# Substitutions in a nanobody designed against a RelE/ParE family toxin

The target was a type II toxin-antitoxin system RelE/ParE family toxin.

Target sequence: MYSVELSQRAQKFLEKLDNHLRERIEERLRKLEENPVPKDVKFIDRANGYKVFRYRIGDYRTLYKVKESEKIVLIAKIDKRPRVYSK

Starting nanobody (VHH), numbered sequentially along the chain: DVQLVESGGGLVQPGGSLRLSCAASGFTSDNYVVGWFRQAPGKEREFIGAIIWRTGLAFYAVSEKGRFTISRDNSKNTLYLQMNSLRPEDTAVYYCAADENIQGIKNNPSYWGQGTLVTVSS

Co-folded model of the target and the binder:
């Protein structure tokens, strides 16, 4: 099982959200502990030898690294996706 | 009432490992953040890291360099601190602490345990 960790950037982002939204995002991120590469993530690149993935959670996207030998998923960044208002 | 009781401290040789436990009870919701601090002799308390109780998501002080790992067990009532590659400068009283948000746990936790002493000496 993996330990899911929040970077300083991810912590700051979550602190700004209302409780309901923050809790929903946290629950989706927790699931990475059992499966760090679910079917709905996108491989982006390698950084310092670690695989980097993008994970979409509703209106938000998360970049995370998988440190396989340490059994760590590091949540590097969480962003809100721009909304496109069309009919 | 929130109660936090640490255990597992003791004397350990440099390079050794030790696992601390914090038994947590009395949470009125599952929105708590629970974590570890330490206070070395003559120094101020230092945040080590914490876990979001409901989800197990962890975060660590900027200064933490990967020798310490925070976890909880499946019962969700016990927080652990695994300390590896211990050095004499890790000698301190280690405290379990809790608060209702990430900012609070880092700066001014609402609840504290009594502390457990870890001594790293040859």

All structures and binding effects described here were predicted by computation, and none was measured.

Round 1. I102H, in CDR3, was predicted to bind worse than the starting nanobody, which remained the working design. Ile102 had rested against Glu15 on a target helix, whereas His102 lay against target Arg22. The more polar ring may have been a poor replacement for an aliphatic side chain beside the methylene groups of the glutamate.

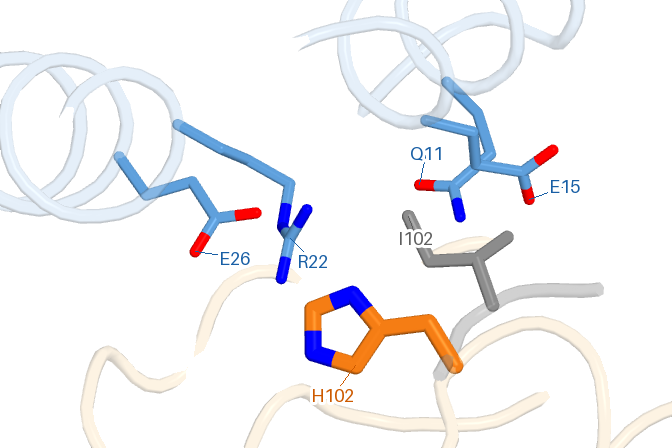
I102H with target Gln11, Glu15, Arg22 and Glu26; close-ups show the old side chain in gray, the new one in orange and target residues in blue. The close-ups each come from a single predicted structure, whose polar contacts are dashed; the text goes by what most predictions agree on, which may be fewer bonds.

Round 2. R54Y, in CDR2, scored far below the working design. Arg54 had formed a salt bridge with target Glu27 and a hydrogen bond to the backbone of target Glu23. The variant could not be placed reliably, so its contacts were unknown, but tyrosine lacked the positive charge that complemented this acidic helix.

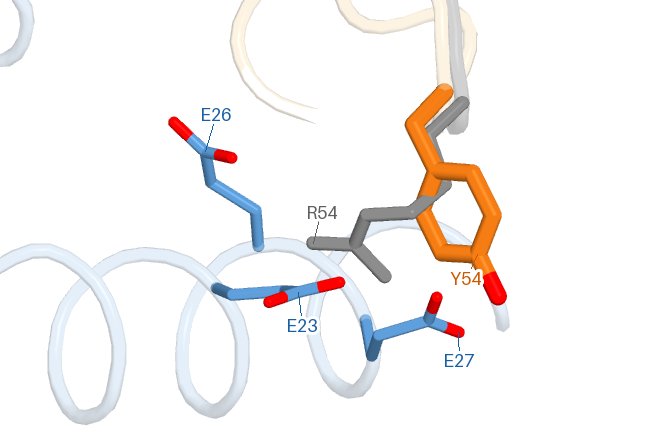
R54Y beside target Glu23, Glu26 and Glu27.

Round 3. A58W, in CDR2, was predicted to destabilize the complex greatly and was dropped. The backbone of Ala58 had hydrogen-bonded to the backbone of Val4 and Leu6 in a target strand. No dependable binding mode emerged for the variant. Since tryptophan offered the same backbone groups, its large, rigid indole may have obstructed the pairing.

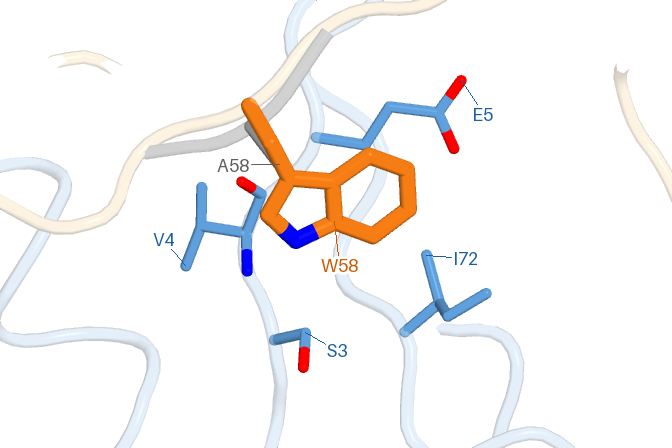
A58W with target Ser3, Val4, Glu5 and Ile72.

Round 4. With T55V, in CDR2, predicted affinity was higher, and the substitution entered the working design. Thr55 had packed against target Glu26 and Arg30; Val55 kept these contacts and also reached target Glu27. Exchanging a hydroxyl for a methyl preserved the branched shape and probably suited the hydrocarbon stems of these charged residues. The gain came even though binder Arg54 now lay near the like charge of target Arg22.

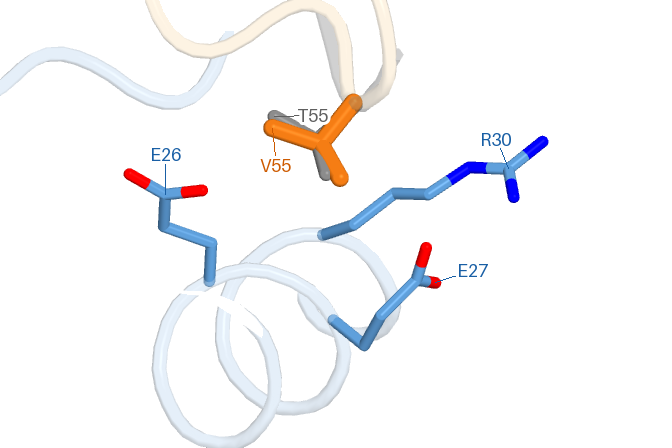
T55V with target Glu26, Glu27 and Arg30.

Round 5. A58H scored about level with the working design and was not retained. His58 preserved the backbone pairing with target Val4 and Leu6 and added packing against target Ser3 and Glu5. The position thus had room for a ring smaller than indole, although the added contact brought no evident benefit.

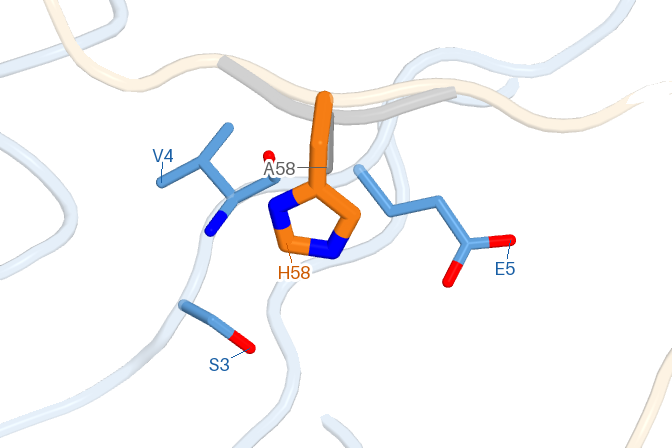
A58H alongside target Ser3, Val4 and Glu5.

Round 6. R54W was far inferior by the score. In the working design, Arg54 lay against target Glu23 and formed salt bridges with target Glu26 and Glu27, while the placement of the tryptophan variant was uncertain. As with tyrosine, a bulky neutral ring appeared unable to stand in for a flexible cation among the glutamates.

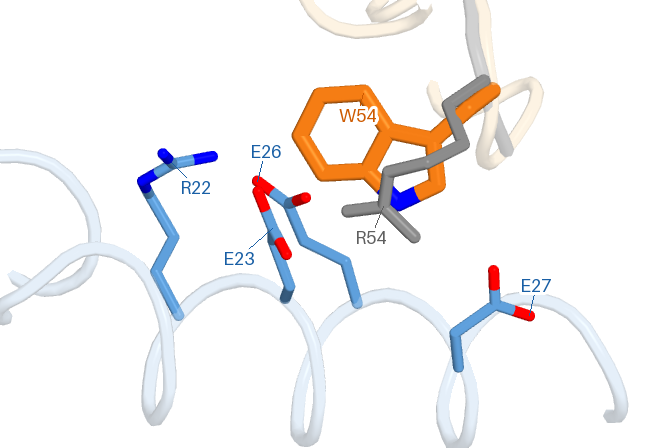
R54W laid onto the earlier design's pose, with target Arg22, Glu23, Glu26 and Glu27.

Round 7. L57Q, in CDR2, was predicted to bind far worse and was discarded. Leu57 had contacted Val4 and Leu6 on the target strand and Glu26 and Leu29 on the neighboring target helix. The variant yielded no trustworthy complex. Glutamine would have brought an amide into this largely hydrophobic patch, probably giving up hydrogen bonds to water without finding replacements.

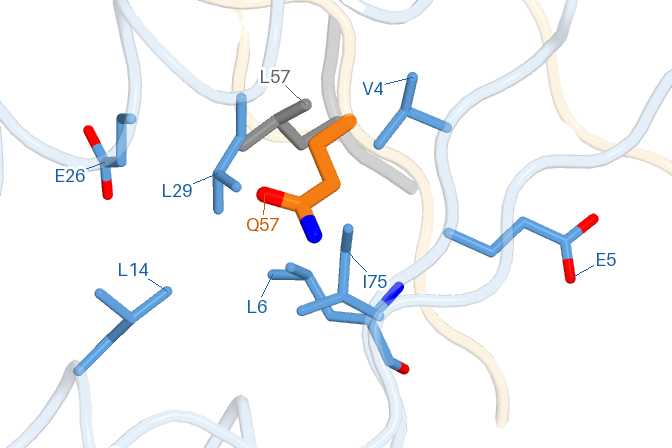
L57Q laid onto the earlier design's pose, with target Val4, Glu5, Leu6, Leu14, Glu26, Leu29 and Ile75.

Round 8. Q103R+K106R, in CDR3, left predicted affinity essentially unchanged, and neither substitution was kept. Gln103 had only grazed target Glu15, whereas Arg103 made a backbone hydrogen bond with it. Arg106 preserved the lysine's hydrogen bond to target Gln11 and added a salt bridge with target Glu15. Elsewhere, binder Tyr60 lost its backbone hydrogen bond with target Gln8, so gains and losses may have cancelled.

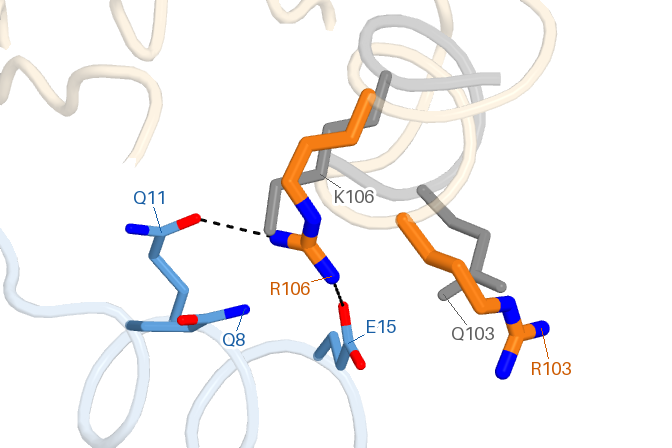
Q103R+K106R with target Gln8, Gln11 and Glu15.

Round 9. V55N scored far below the working design, which kept its valine. Val55 had fitted against target Glu26, Glu27 and Arg30, and no reliable arrangement was found with asparagine. The result was consistent with a preference for nonpolar packing here, despite the charged tips of the surrounding target side chains.

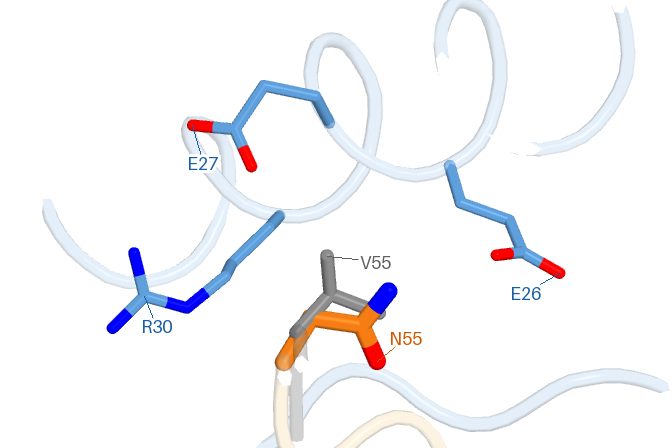
V55N beside target Glu26, Glu27 and Arg30.

Round 10. R54K+V55F was predicted to destabilize the complex and was set aside. Lys54 formed a salt bridge with target Glu23 in place of the arginine's bridges to target Glu26 and Glu27. Phe55 kept the valine's contacts and extended to target Glu23, while binder Phe59 lost its packing against target Leu6. This round could not apportion the loss between the substitutions.

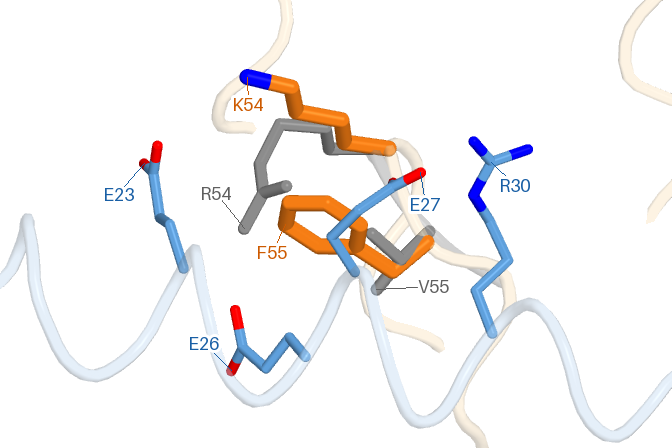
R54K+V55F with target Glu23, Glu26, Glu27 and Arg30.

Round 11. For I52K, in CDR2, predicted affinity was lower. Lys52 kept the isoleucine's packing against target Glu26 and gained a salt bridge to it, along with a hydrogen bond to target Gln11. However, it sat near the positive charge of target Arg22, and binder Arg54, while leaving that arginine, lost its packing against target Glu23 and its bridge to Glu26. The lysine may have competed for a partner that was already engaged.

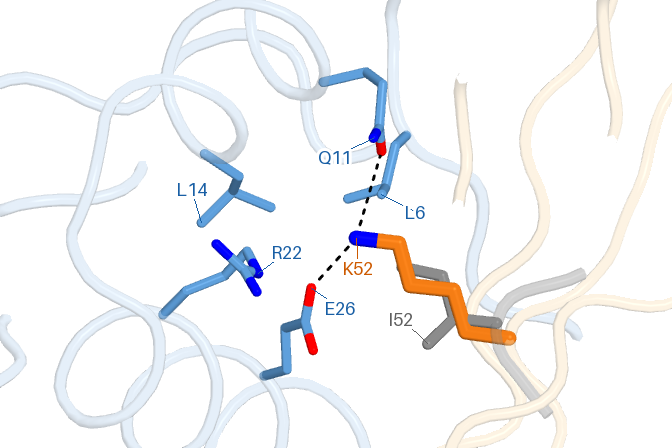
I52K with target Leu6, Gln11, Leu14, Arg22 and Glu26.

Round 12. V55F on its own was inferior to the working design by the score. Phe55 again added target Glu23 to the valine's contacts. Binder Arg54 moved away from target Arg22, traded packing against target Glu23 for a salt bridge, and lost its bridge to target Glu26. The larger ring seemed to displace its neighbor. Because V55F was unfavorable alone, round 10 gave no separate verdict on R54K.

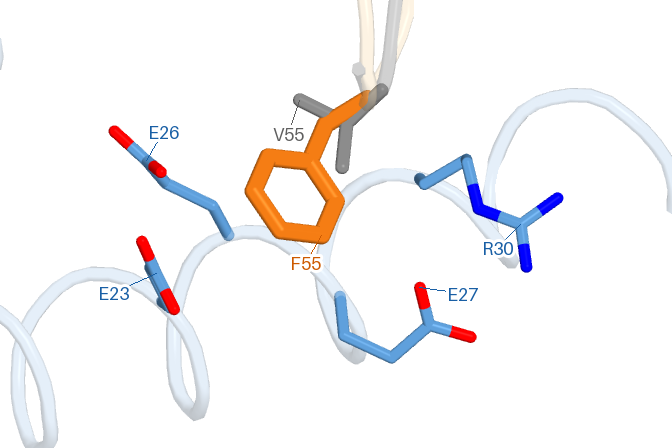
V55F with target Glu23, Glu26, Glu27 and Arg30.

Round 13. K106Y was predicted to bind much worse, so lysine stayed. Lys106 had donated a hydrogen bond to target Gln11, and the variant had no well-defined position on the target. Arginine had been tolerated here as part of round 8, suggesting that a long, flexible, positively charged donor suited the area around target Gln11 and Glu15.

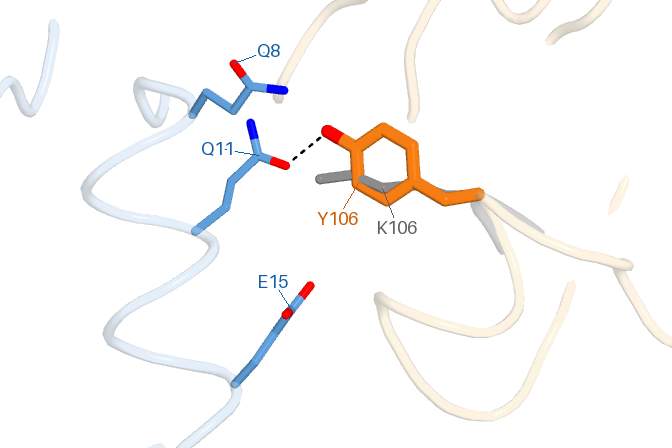
K106Y alongside target Gln8, Gln11 and Glu15.

Round 14. N31E, in CDR1, scored below the working design. Asn31 had made only marginal contact with target Glu23, and Glu31 placed a negative charge close to that carboxylate. Repulsion was the likely cost, even from a position at the rim of the interface.

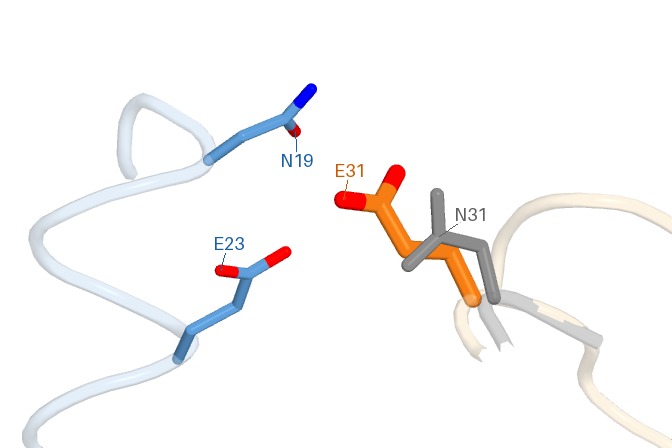
N31E with target Asn19 and Glu23.

Round 15. Q103K was predicted to stabilize the complex and joined T55V in the working design. Where Gln103 had merely brushed target Glu15, Lys103 packed against it, and neighboring binder Ile102 gained contact with target Leu14. Closer seating of CDR3 on this helix was a plausible explanation. The positive charge may have helped, although Lys103 made no salt bridge and the pair of substitutions that included Arg103 had brought no gain.

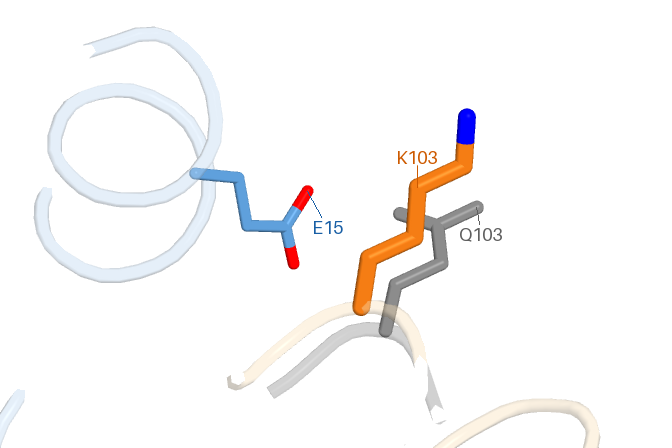
Q103K beside target Glu15.

Round 16. With V55D, predicted affinity was far lower than for the updated working design. The variant could not be positioned with any certainty. Aspartate would have replaced the valine's nonpolar packing against target Glu26, Glu27 and Arg30 with a carboxylate beside the glutamates. Since neutral asparagine had also fared very poorly, charge repulsion was probably only part of the cause.

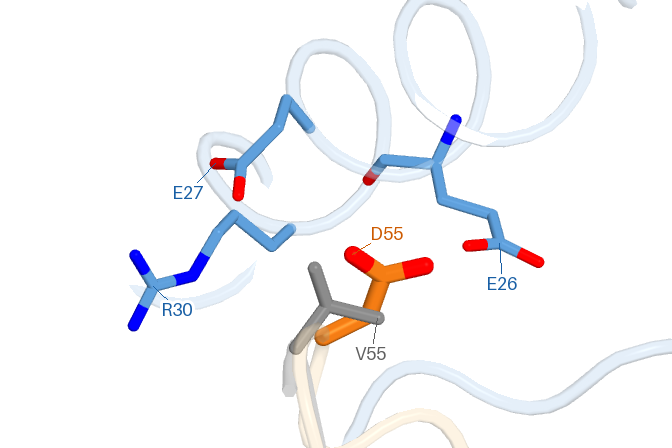
V55D laid onto the earlier design's pose, with target Glu26, Glu27 and Arg30.

Round 17. N31D+I52H scored far below the working design, and both substitutions were dropped. Asn31 had lightly touched target Arg22 and Glu23, and Ile52 had rested against target Glu26; the new contacts could not be established. Asp31 may have met the repulsion suspected for Glu31, and His52 may have disturbed aliphatic packing, but neither was tested alone.

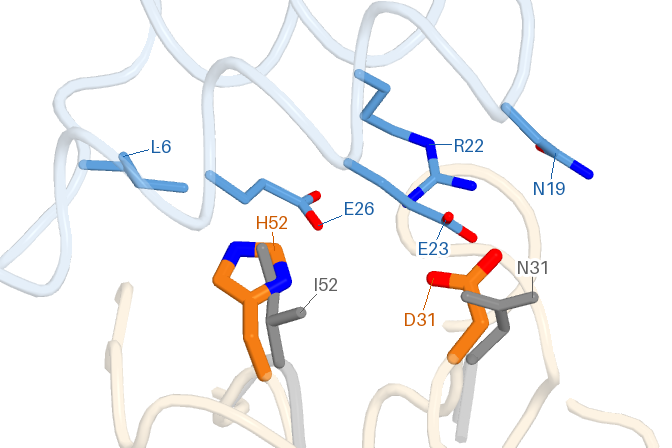
N31D+I52H laid onto the earlier design's pose, with target Leu6, Asn19, Arg22, Glu23 and Glu26.

Round 18. R54N was predicted to bind worse, and arginine was retained. Arg54 had packed against target Glu23 and Glu27 and bridged to target Glu26 and Glu27, whereas the short, neutral Asn54 made no persistent contact. Binder Val55 also lost touch with target Glu27. The penalty was milder than with tyrosine or tryptophan, suggesting that aromatic bulk had carried a cost beyond the missing charge.

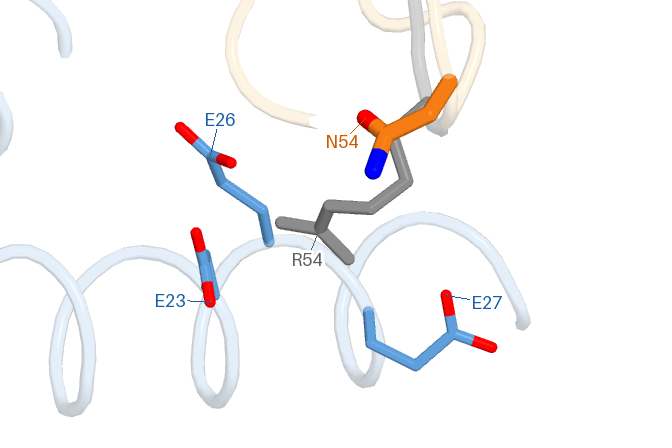
R54N with target Glu23, Glu26 and Glu27.

Round 19. L57I+A58R was superior by the score, and both substitutions were adopted. Ile57 contacted target Val4, Leu6, Glu26 and Leu29, just as leucine had. Arg58 kept the backbone pairing with target Val4 and Leu6 and added packing against target Glu5, without a salt bridge. The altered branching at 57, the cation near a glutamate at 58, or both could have contributed, and no variant separated them.

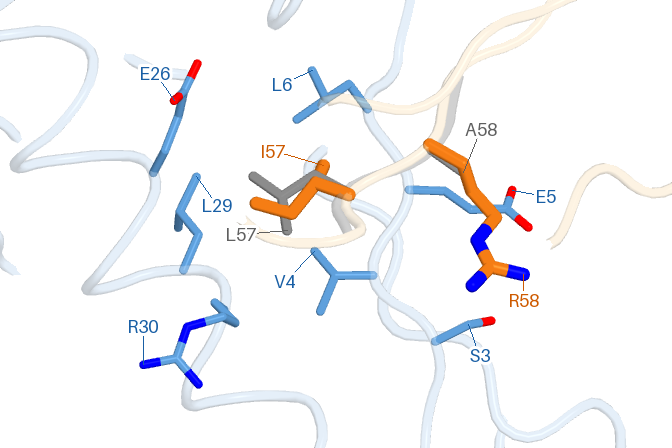
L57I+A58R with target Ser3, Val4, Glu5, Leu6, Glu26, Leu29 and Arg30.

The best design overall carried T55V+L57I+A58R+Q103K. It scored far above the starting nanobody, and its interface was predicted with confidence.

Final sequence: DVQLVESGGGLVQPGGSLRLSCAASGFTSDNYVVGWFRQAPGKEREFIGAIIWRVGIRFYAVSEKGRFTISRDNSKNTLYLQMNSLRPEDTAVYYCAADENIKGIKNNPSYWGQGTLVTVSS

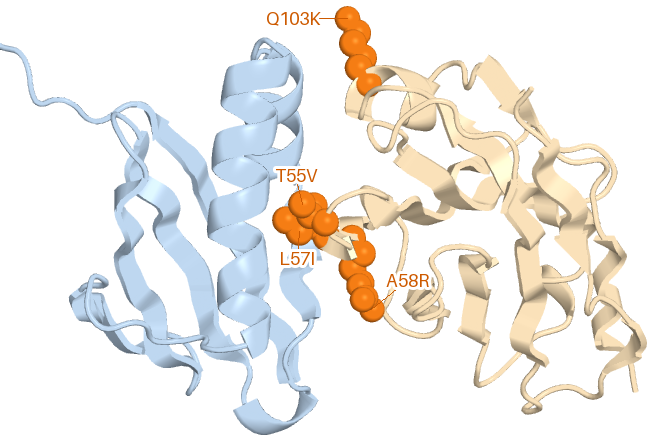
The whole final complex, with the target in pale blue, the binder in pale orange and the side chains that differ from the start as orange spheres.

The predictions favored a binder whose CDR2 spanned the target's acidic helix and the adjacent strand. On the helix, they favored arginine at binder position 54, which reached target Glu26 and Glu27, flanked by aliphatic side chains: isoleucine at 52 and a compact valine at 55. Binder position 57 called for a hydrophobic residue, leucine or isoleucine, against target Val4, Leu6 and Leu29. Position 58 needed to preserve backbone pairing with the strand, as alanine, histidine and arginine all did. Binder Phe59, Tyr60 and Val62 extended the interface over target Glu5, Leu6, Gln8 and Gln11, but were never varied.

In CDR3, the predictions favored Ile102 against target Leu14 and Glu15, and Lys103 against the same glutamate. Binder position 106 suited a long cationic donor, and in the final design Lys106 hydrogen-bonded to target Gln11 and formed a salt bridge with target Glu15.

The binder features they disfavored were aromatic residues at 54, tyrosine at 106, tryptophan at 58, histidine at 102, polar residues at 55 or 57, and negative charge at 31 near target Glu23. Extra contacts from Lys52 or Phe55 did not raise predicted affinity, and both came with the loss of the bridge between binder Arg54 and target Glu26. The predictions favored snug nonpolar packing that left this arginine and the strand pairing in place.